The target was a thioesterase from an Oceanospirillaceae bacterium, possibly a single domain of the full protein.

Target sequence: MISLEQLKKDYVDVIPVVVKWGEMDAFQHVNNTVYIRYIEDGRLGIFERLGMAEDLRATNKGPIFASITCDYLAPVTYPDTVWVASNIQQTSDKKITLEQVIYSEKLGKLAAKATSLCIYYDYQALRSCEITKNISQALDELNS

The starting design was a 65-residue minibinder: MLTKEEIREIFSRNPAREAFRIVEREAGLSDKVVDDILSLIDPNVSSDELEGKAISTYFLVKAAQ

Here is the predicted structure of the unmutated complex.
């Protein structure tokens, strides 16, 4: 069993998301579609911390979200607060990998795990490219 | 500017890859760029996963503008 305190130690970015009653399906738990939405919130948040939009504006280079795998581990029900915890690292000269989990306060355990692959793309040259130095440095600093 | 709810509505009313094109054109991306992005995405992704990619791409690109 992982605690919220341990989650905050193990992941570089951790955000709360309040579960809404309207997110429950006919089986009275959060639909898998909604888990993907929680993952989206965490992804956008960590990209903001890294300054990816600003770097994209300056360089015309940014991530393409090539793939995701998601393991659904436990049902989430209203009321709850979930915590989207994200780790992110450069895994090649062109690739970033995100490892994300959804932790349920009510259940006291992980409700989902996701792995995402991003490939850097040059919007001016119209082809894949190396990750920019600024983003590589921001990733190194975030993980130090 | 589209909201997450408006993007989800576009995906509810259209085939997933077509919805992706609609959303990313609204971000100002050319057909060439959108085709390149789609070619890099696993062709077996679910509609829900493609919707999430569209949201992430849309807001990143819009924030960069």
């Amino acid at each position: 069993m992982i605690s919220l305190e341990q989650l905050k130690k193990d992941y570089v970015d951790v955000i709360p998301v309040v579960v809404k009653w309207g997110e429950m399906d006919a089986f009275q738990h959060v639909n898998n579609t909604v888990y993907i939405r929680y993952i989206e919130d965490g992804r956008l948040g960590i990209f903001e911390r890294l300054g990816m939009a600003e770097d994209l504006r300056a360089t015309n280079k940014g991530p393409i979200f090539a793939s995701i795998t998601c393991d659904y581990l436990a049902p989430v029900t209203y009321p709850d607060t979930v915590w989207v915890a994200s780790n992110i690292q450069q895994t090649s000269d062109k690739k970033i990998t995100l490892e994300q989990v959804i932790y349920s306060e009510k259940l006291g355990k992980l409700a989902a795990k996701a792995t995402s692959l991003c490939i850097y793309y040059d919007y001016q040259a119209l082809r894949s490219c190396e990750i920019t130095k600024n983003i590589s440095q921001a990733l190194d600093e975030l993980n130090s | 500017m589209l909201t997450k709810e408006e993007i989800r509505e576009i995906f509810s009313r259209n085939p997933a890859r077509e919805a992706f094109r609609i959303v990313e054109r609204e971000a100002g991306l050319s057909d060439k760029v959108v085709d390149d992005i789609l070619s890099l995405i696993d062709p077996n992704v679910s509609s829900d996963e493609l919707e999430g990619k569209a949201i992430s791409t849309y807001f990143l690109v819009k924030a960069a503008q």

The site on the target combined helices and strands. The helices presented charged residues, including Arg37, Glu40, Asp41 and Arg43, and the nonpolar Met52, Ala53 and Leu56. The strands contributed the stretch from Pro63 to Ile68, along with Tyr121 and Leu126, while Tyr123 lay in a loop.

All structures and outcomes here were computed, so however plausible, they remain unmeasured predictions. Each variant made one replacement in the reference, meaning the best design up to that point.

## Ser56 to Asp

According to the model, Ser56 to Asp likely diminished binding greatly. In binder helix 4, serine had hydrogen-bonded to target Arg43 and rested against Phe65. Aspartate formed a salt bridge with that arginine, but binder Ile55 and Thr57 lost their contacts. Partly burying a charge may have cost more than the bridge returned.

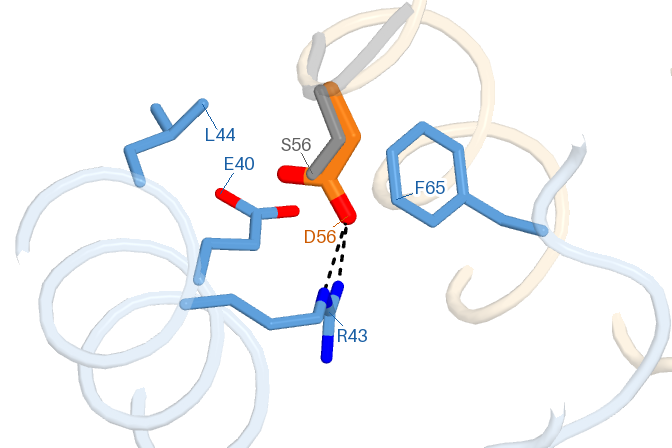
Binder Ser56 to Asp, with the old side chain gray, the new one orange, and target Glu40, Arg43, Leu44 and Phe65 blue. Here and below, any dashes link polar atoms that lie close in one sampled model; a bond that most other predictions lack is treated as absent in the text.

## Asp48 to Ala

Asp48 to Ala was predicted to make the binder neither tighter nor looser than the reference. This helix 4 position lost its hydrogen bond to target Thr33 while still touching that residue, suggesting the bond was worth little. Aspartate was retained.

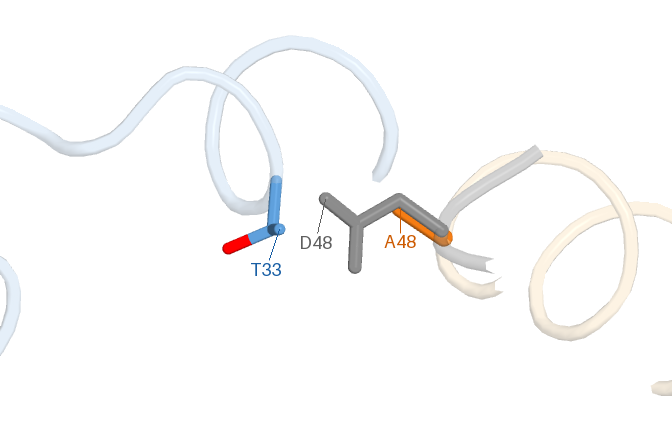
Binder Asp48 to Ala beside target Thr33.

## Leu60 to Phe

With Leu60 to Phe in place, the modelled binder fell far short of the reference. Leucine, in helix 4, had nestled among target Met52, Ala53, Leu56 and Pro63. Phenylalanine could not be placed reliably, so crowding by the ring remained only a guess.

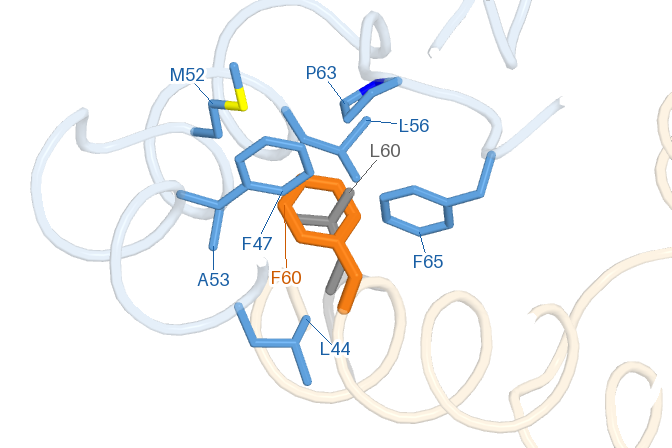
Binder Leu60 to Phe with target Met52, Ala53, Leu56 and Pro63.

## Lys53 to Tyr

Bearing Lys53 to Tyr, the binder was predicted to bind much more strongly. The helix 4 lysine had touched target Phe65 and hydrogen-bonded to its backbone. Tyrosine lay against target Phe65 and Ser67 and bonded to the backbone of Ser67 and Ile68, while binder Asp42 also reached Ser67. A broad ring probably covered this strand better than a flexible, charged chain. This variant became the reference.

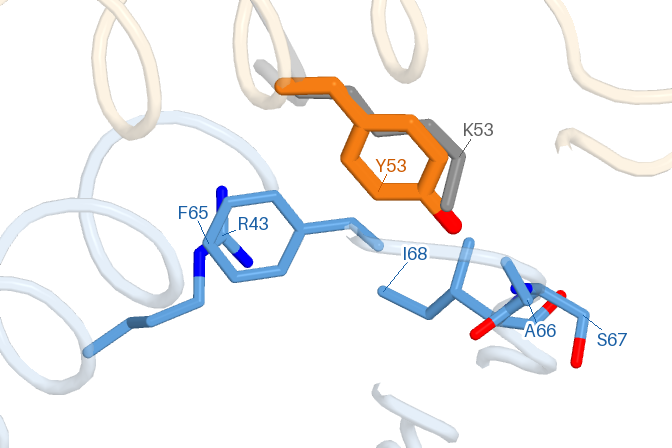
Binder Lys53 to Tyr along target Phe65 through Ile68.

## Leu60 to Tyr

The computed reading of Leu60 to Tyr was a probable large loss in affinity. Tyrosine reached target Phe47 and hydrogen-bonded to Tyr123 and the Pro63 backbone, but gave up leucine's contacts with Met52 and Ala53. New polar bonds apparently could not replace a well-fitted nonpolar side chain.

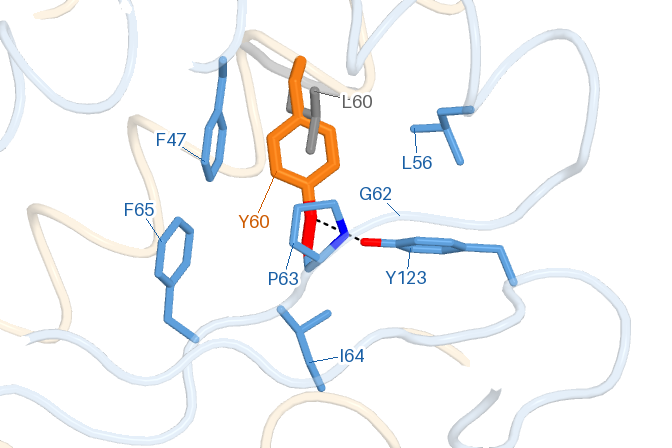
Binder Leu60 to Tyr with target Phe47, Leu56, Pro63 and Tyr123.

## Asp36 to Ser

The model indicated that Asp36 to Ser likely enhanced binding. In helix 3, serine kept aspartate's contact and hydrogen bond with target Tyr121 and added a bond to the Leu126 backbone. Binder Val33 and Ile37 gained contacts nearby, although Gly52 and Ser56 lost their bonds to target Arg43. The smaller, neutral residue may have let helix 3 settle closer. It was carried forward alongside Tyr53.

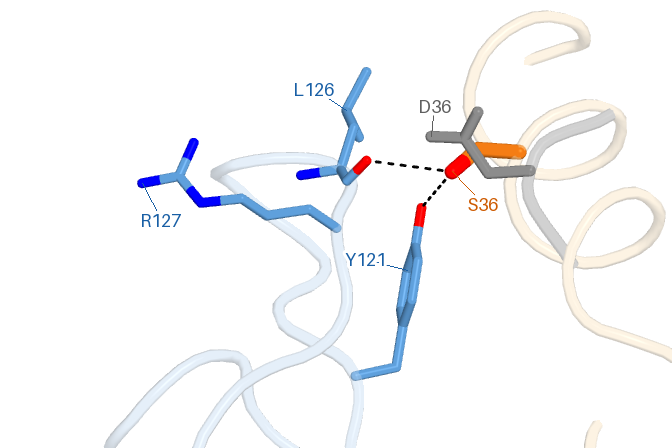
Binder Asp36 to Ser near target Tyr121, Leu126 and Arg127.

## Leu60 to Phe, with Ser36 and Tyr53

Leu60 to Phe, made in the updated reference, was predicted to give a far looser binder. Of leucine's partners on the target, the ring kept only Ala53, losing Met52, Leu56 and Pro63. Shape seemed to matter here as well as hydrophobicity.

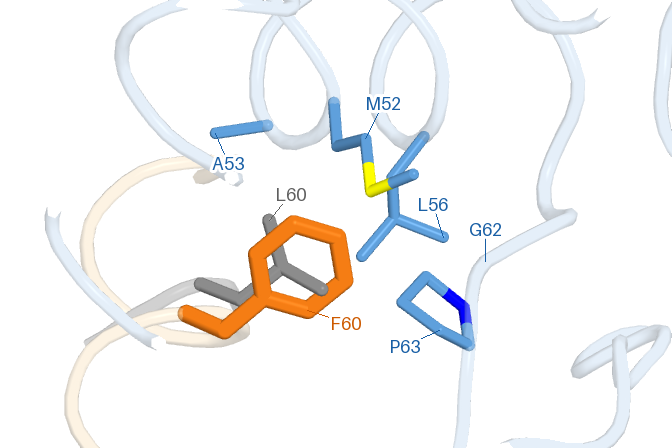
Binder Leu60 to Phe near target Met52, Ala53, Leu56 and Pro63.

## Tyr53 to Met

With Tyr53 to Met in place, the binder underperformed the reference in the model. Tyrosine by then lay across target Phe65, Ala66 and Ser67 and bonded to the Ile68 backbone. Methionine touched Phe65, Ser67 and Ile68 but lost Ala66 and the bond. A flexible chain was probably a poor substitute for a flat ring.

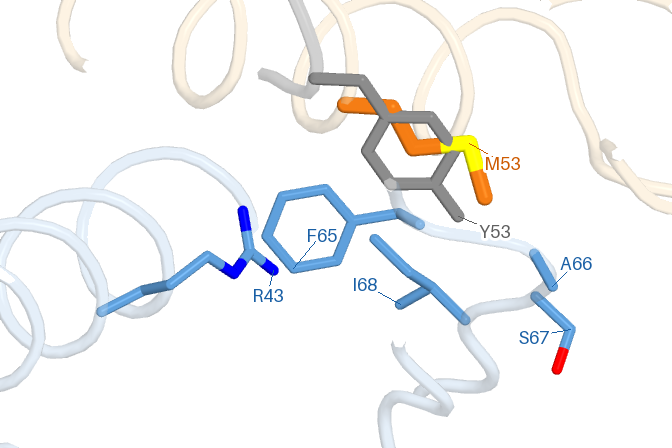
Binder Tyr53 to Met along target Phe65 through Ile68.

## Leu40 to Glu

Bearing Leu40 to Glu, the binder was expected to bind less strongly. The helix 3 leucine had spanned target Ile64 and Tyr121, whereas glutamate met only Ile64, and binder Ser36, Asp42 and Tyr53 lost contacts too. A carboxylate likely suited this largely nonpolar surface poorly.

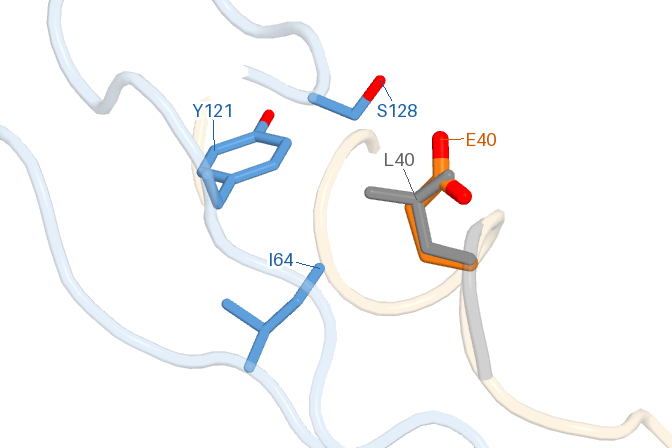
Binder Leu40 to Glu beside target Ile64 and Tyr121.

## Leu60 to Glu

The prediction for Leu60 to Glu was a steep drop in affinity. Glutamate only grazed target Met52, Ala53 and Leu56 and no longer met Pro63. Binder Gly52 and Ser56 regained their bonds to target Arg43, but this apparently could not offset trading hydrophobic contact for a charge.

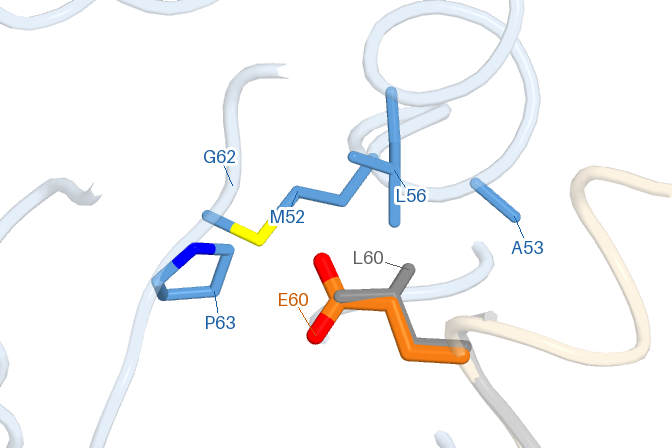
Binder Leu60 to Glu with target Met52, Ala53, Leu56 and Pro63.

## Gly52 to Leu

By the model's account, Gly52 to Leu likely diminished binding. Glycine, in helix 4, had just brushed target Glu40 and Arg43. Leucine pressed against both and reached Ile36, while binder Asp42 lost touch with target Ser67. The added contacts did not explain the decline, though bulk here may have disturbed the seating of the helix.

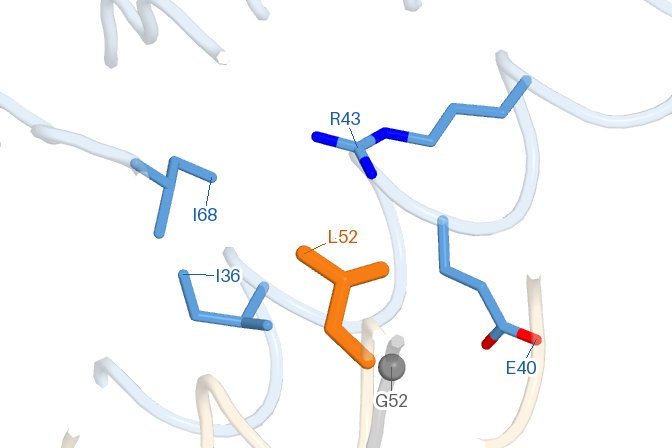
Binder Gly52 to Leu among target Ile36, Glu40, Arg43 and Ile68.

## Arg8 to Tyr

Arg8 to Tyr left predicted binding about as tight as the reference's. In helix 1, arginine had formed a salt bridge with target Glu40 while leaning on the like-charged Arg37. Tyrosine kept the Arg37 contact and removed both the attraction and the repulsion, which perhaps cancelled. Arginine was retained.

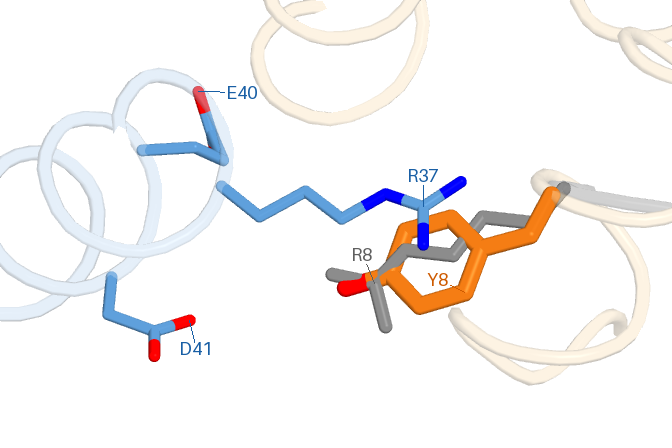
Binder Arg8 to Tyr near target Arg37, Glu40 and Asp41.

## Arg8 to Glu

With Arg8 to Glu in place, the modelled binder trailed the reference. Glutamate lost the bridge to target Glu40 and scarcely reached Arg37, although binder Asp48 and Glu51 gained contacts with that arginine. Unlike tyrosine, it surrendered close contact and brought negative charge toward target Glu40 and Asp41, either of which could have hurt.

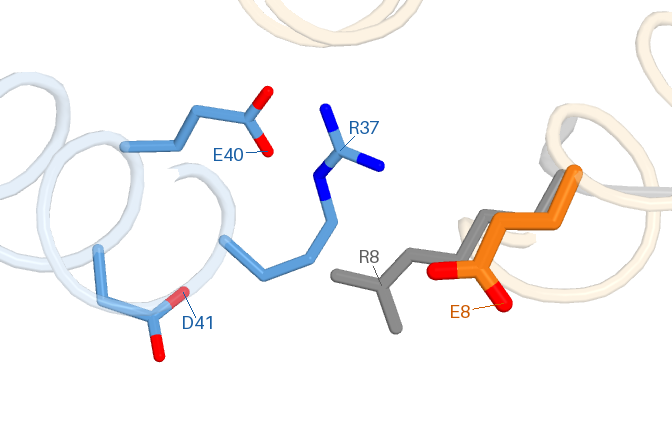
Binder Arg8 to Glu near target Arg37, Glu40 and Asp41.

## Glu51 to Ile

Bearing Glu51 to Ile, the binder was computed to hold the target less strongly. The helix 4 glutamate had formed a salt bridge with target Arg37, whereas isoleucine merely skimmed Glu40. Binder Ile55 also lost its contact. The charge pair seemed worth keeping.

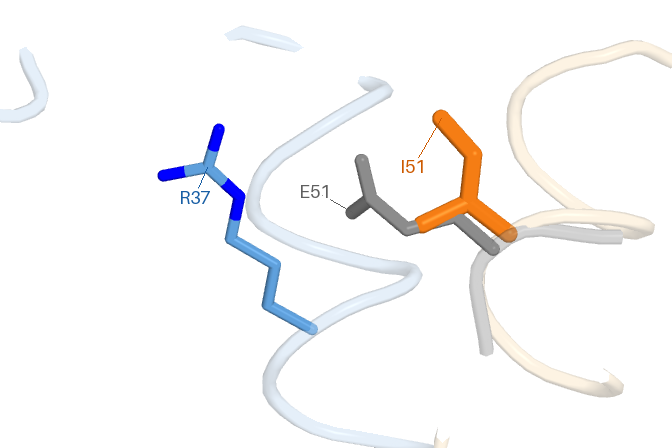
Binder Glu51 to Ile beside target Arg37.

## Tyr53 to Gln

The computed reading of Tyr53 to Gln was a probable loss in affinity. Glutamine touched target Phe65 and bonded to its backbone, but left Ala66, Ser67 and Ile68. Like the original lysine, it appeared to cover too little of the strand.

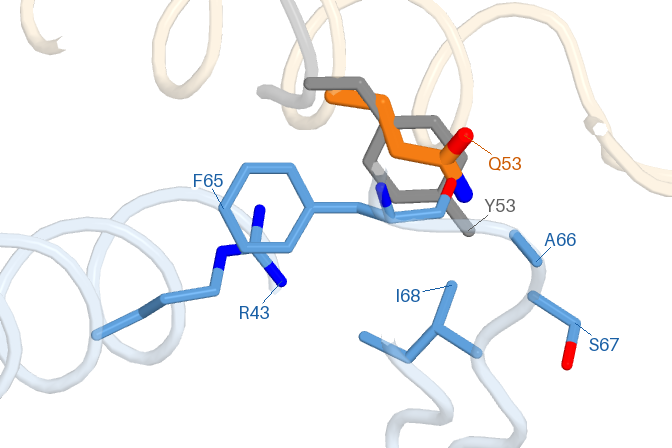
Binder Tyr53 to Gln along target Phe65 through Ile68.

## Tyr53 to Ile

The model suggested that Tyr53 to Ile weakened binding. Isoleucine met target Phe65 and Ile68 but lacked tyrosine's backbone bond and its contacts with Ala66 and Ser67. As with methionine, nonpolar character alone seemed insufficient.

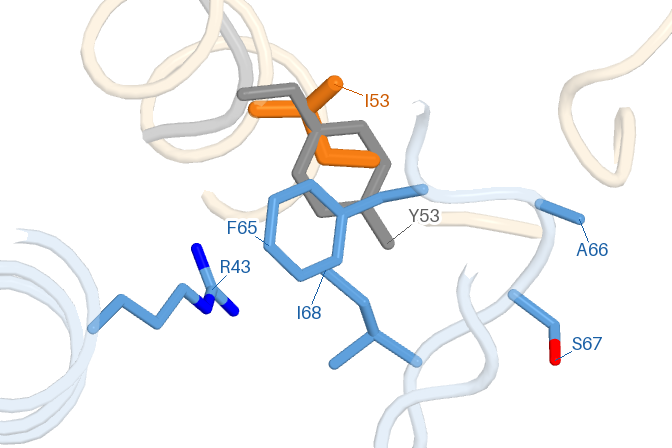
Binder Tyr53 to Ile along target Phe65 through Ile68.

## Tyr53 to Phe

Tyr53 to Phe was predicted to make the binder tighter than the reference. Removing the hydroxyl ended the bond to the target's Ile68 backbone, yet the ring kept Phe65, Ala66 and Ser67 and now also lay against Arg43 and Ile68. Binder Gly52 and Ser56 recovered their bonds to target Arg43. Tyrosine's advantage had therefore probably come from its ring. This variant became the reference.

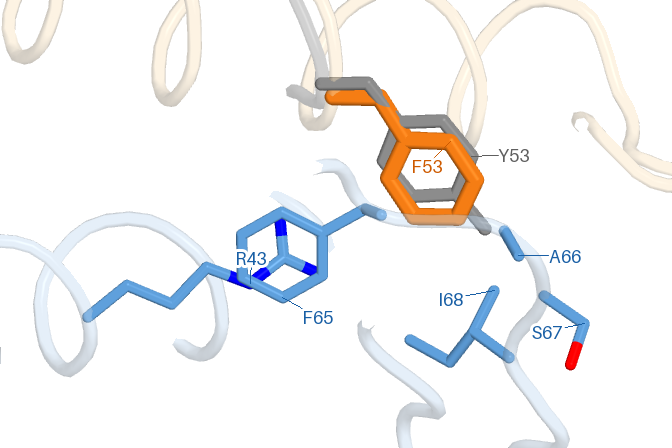
Binder Tyr53 to Phe with target Arg43 and Phe65 through Ile68.

## Ile37 to Trp

With Ile37 to Trp in place, the modelled binder fared far worse than the reference. The helix 3 isoleucine had fitted among target Ile64, Tyr121 and Tyr123. Tryptophan kept Ile64 and bonded to the Phe65 backbone but lost both tyrosines. Binder Ser36 and Leu40 also lost contacts, suggesting that the large ring displaced their helix.

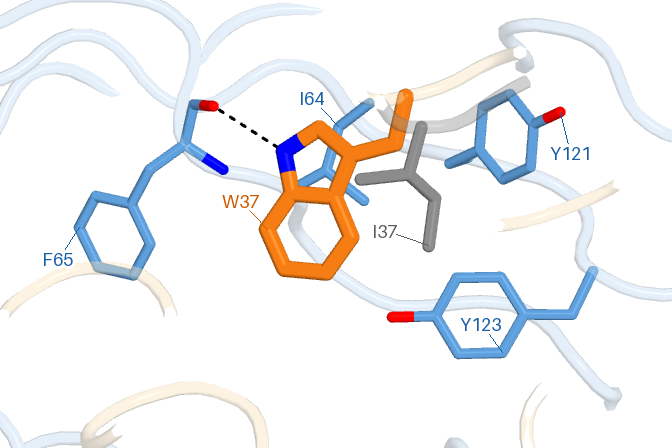
Binder Ile37 to Trp among target Ile64, Phe65, Tyr121 and Tyr123.

## Leu29 to Phe

Bearing Leu29 to Phe, the binder was predicted to bind less strongly. Either side chain at this loop position touched target Tyr123, but with phenylalanine, binder Val61 no longer did. The ring may have disrupted that shared contact.

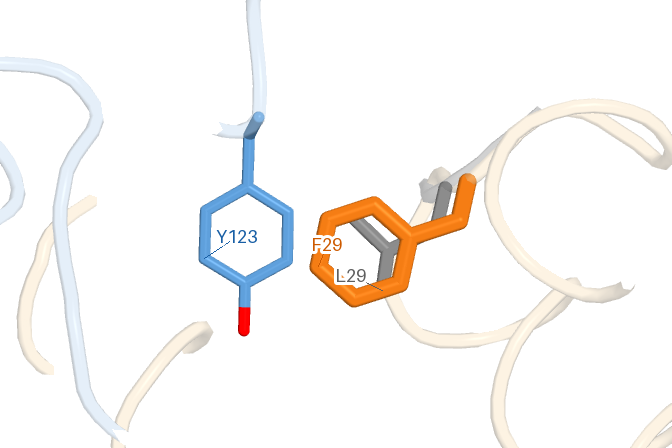
Binder Leu29 to Phe beside target Tyr123.

## The resulting design

The best design overall carried Asp36 to Ser and Lys53 to Phe, the latter reached through tyrosine. It was predicted to be far better than the start, with a confidently modelled interface.

Final sequence: MLTKEEIREIFSRNPAREAFRIVEREAGLSDKVVDSILSLIDPNVSSDELEGFAISTYFLVKAAQ

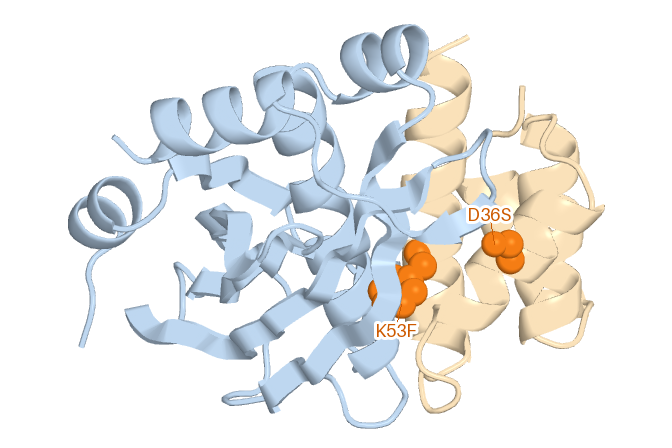
The final complex, with the target pale blue, the binder pale orange, and binder Ser36 and Phe53 as orange spheres.

The predictions favored an interface carried by binder helices 3 and 4. Position 53 did best with an aromatic ring, preferably phenylalanine, across the target strand from Phe65 to Ile68. Position 60 strongly preferred leucine against target Met52, Ala53, Leu56 and Pro63. Around target Ile64, Tyr121 and Tyr123, the favored binder residues were a small, neutral Ser36 and the aliphatic Leu29, Ile37 and Leu40. Binder Glu51 and Ser56 suited target Arg37 and Arg43, respectively, while binder positions 48 and 8 tolerated alanine and tyrosine, in that order.

The predictions disfavored extra bulk at binder positions 29, 37, 52 and 60, and negative charge at 8, 40, 56 and 60. They generally rewarded a close fit over new hydrogen bonds or salt bridges gained at its expense.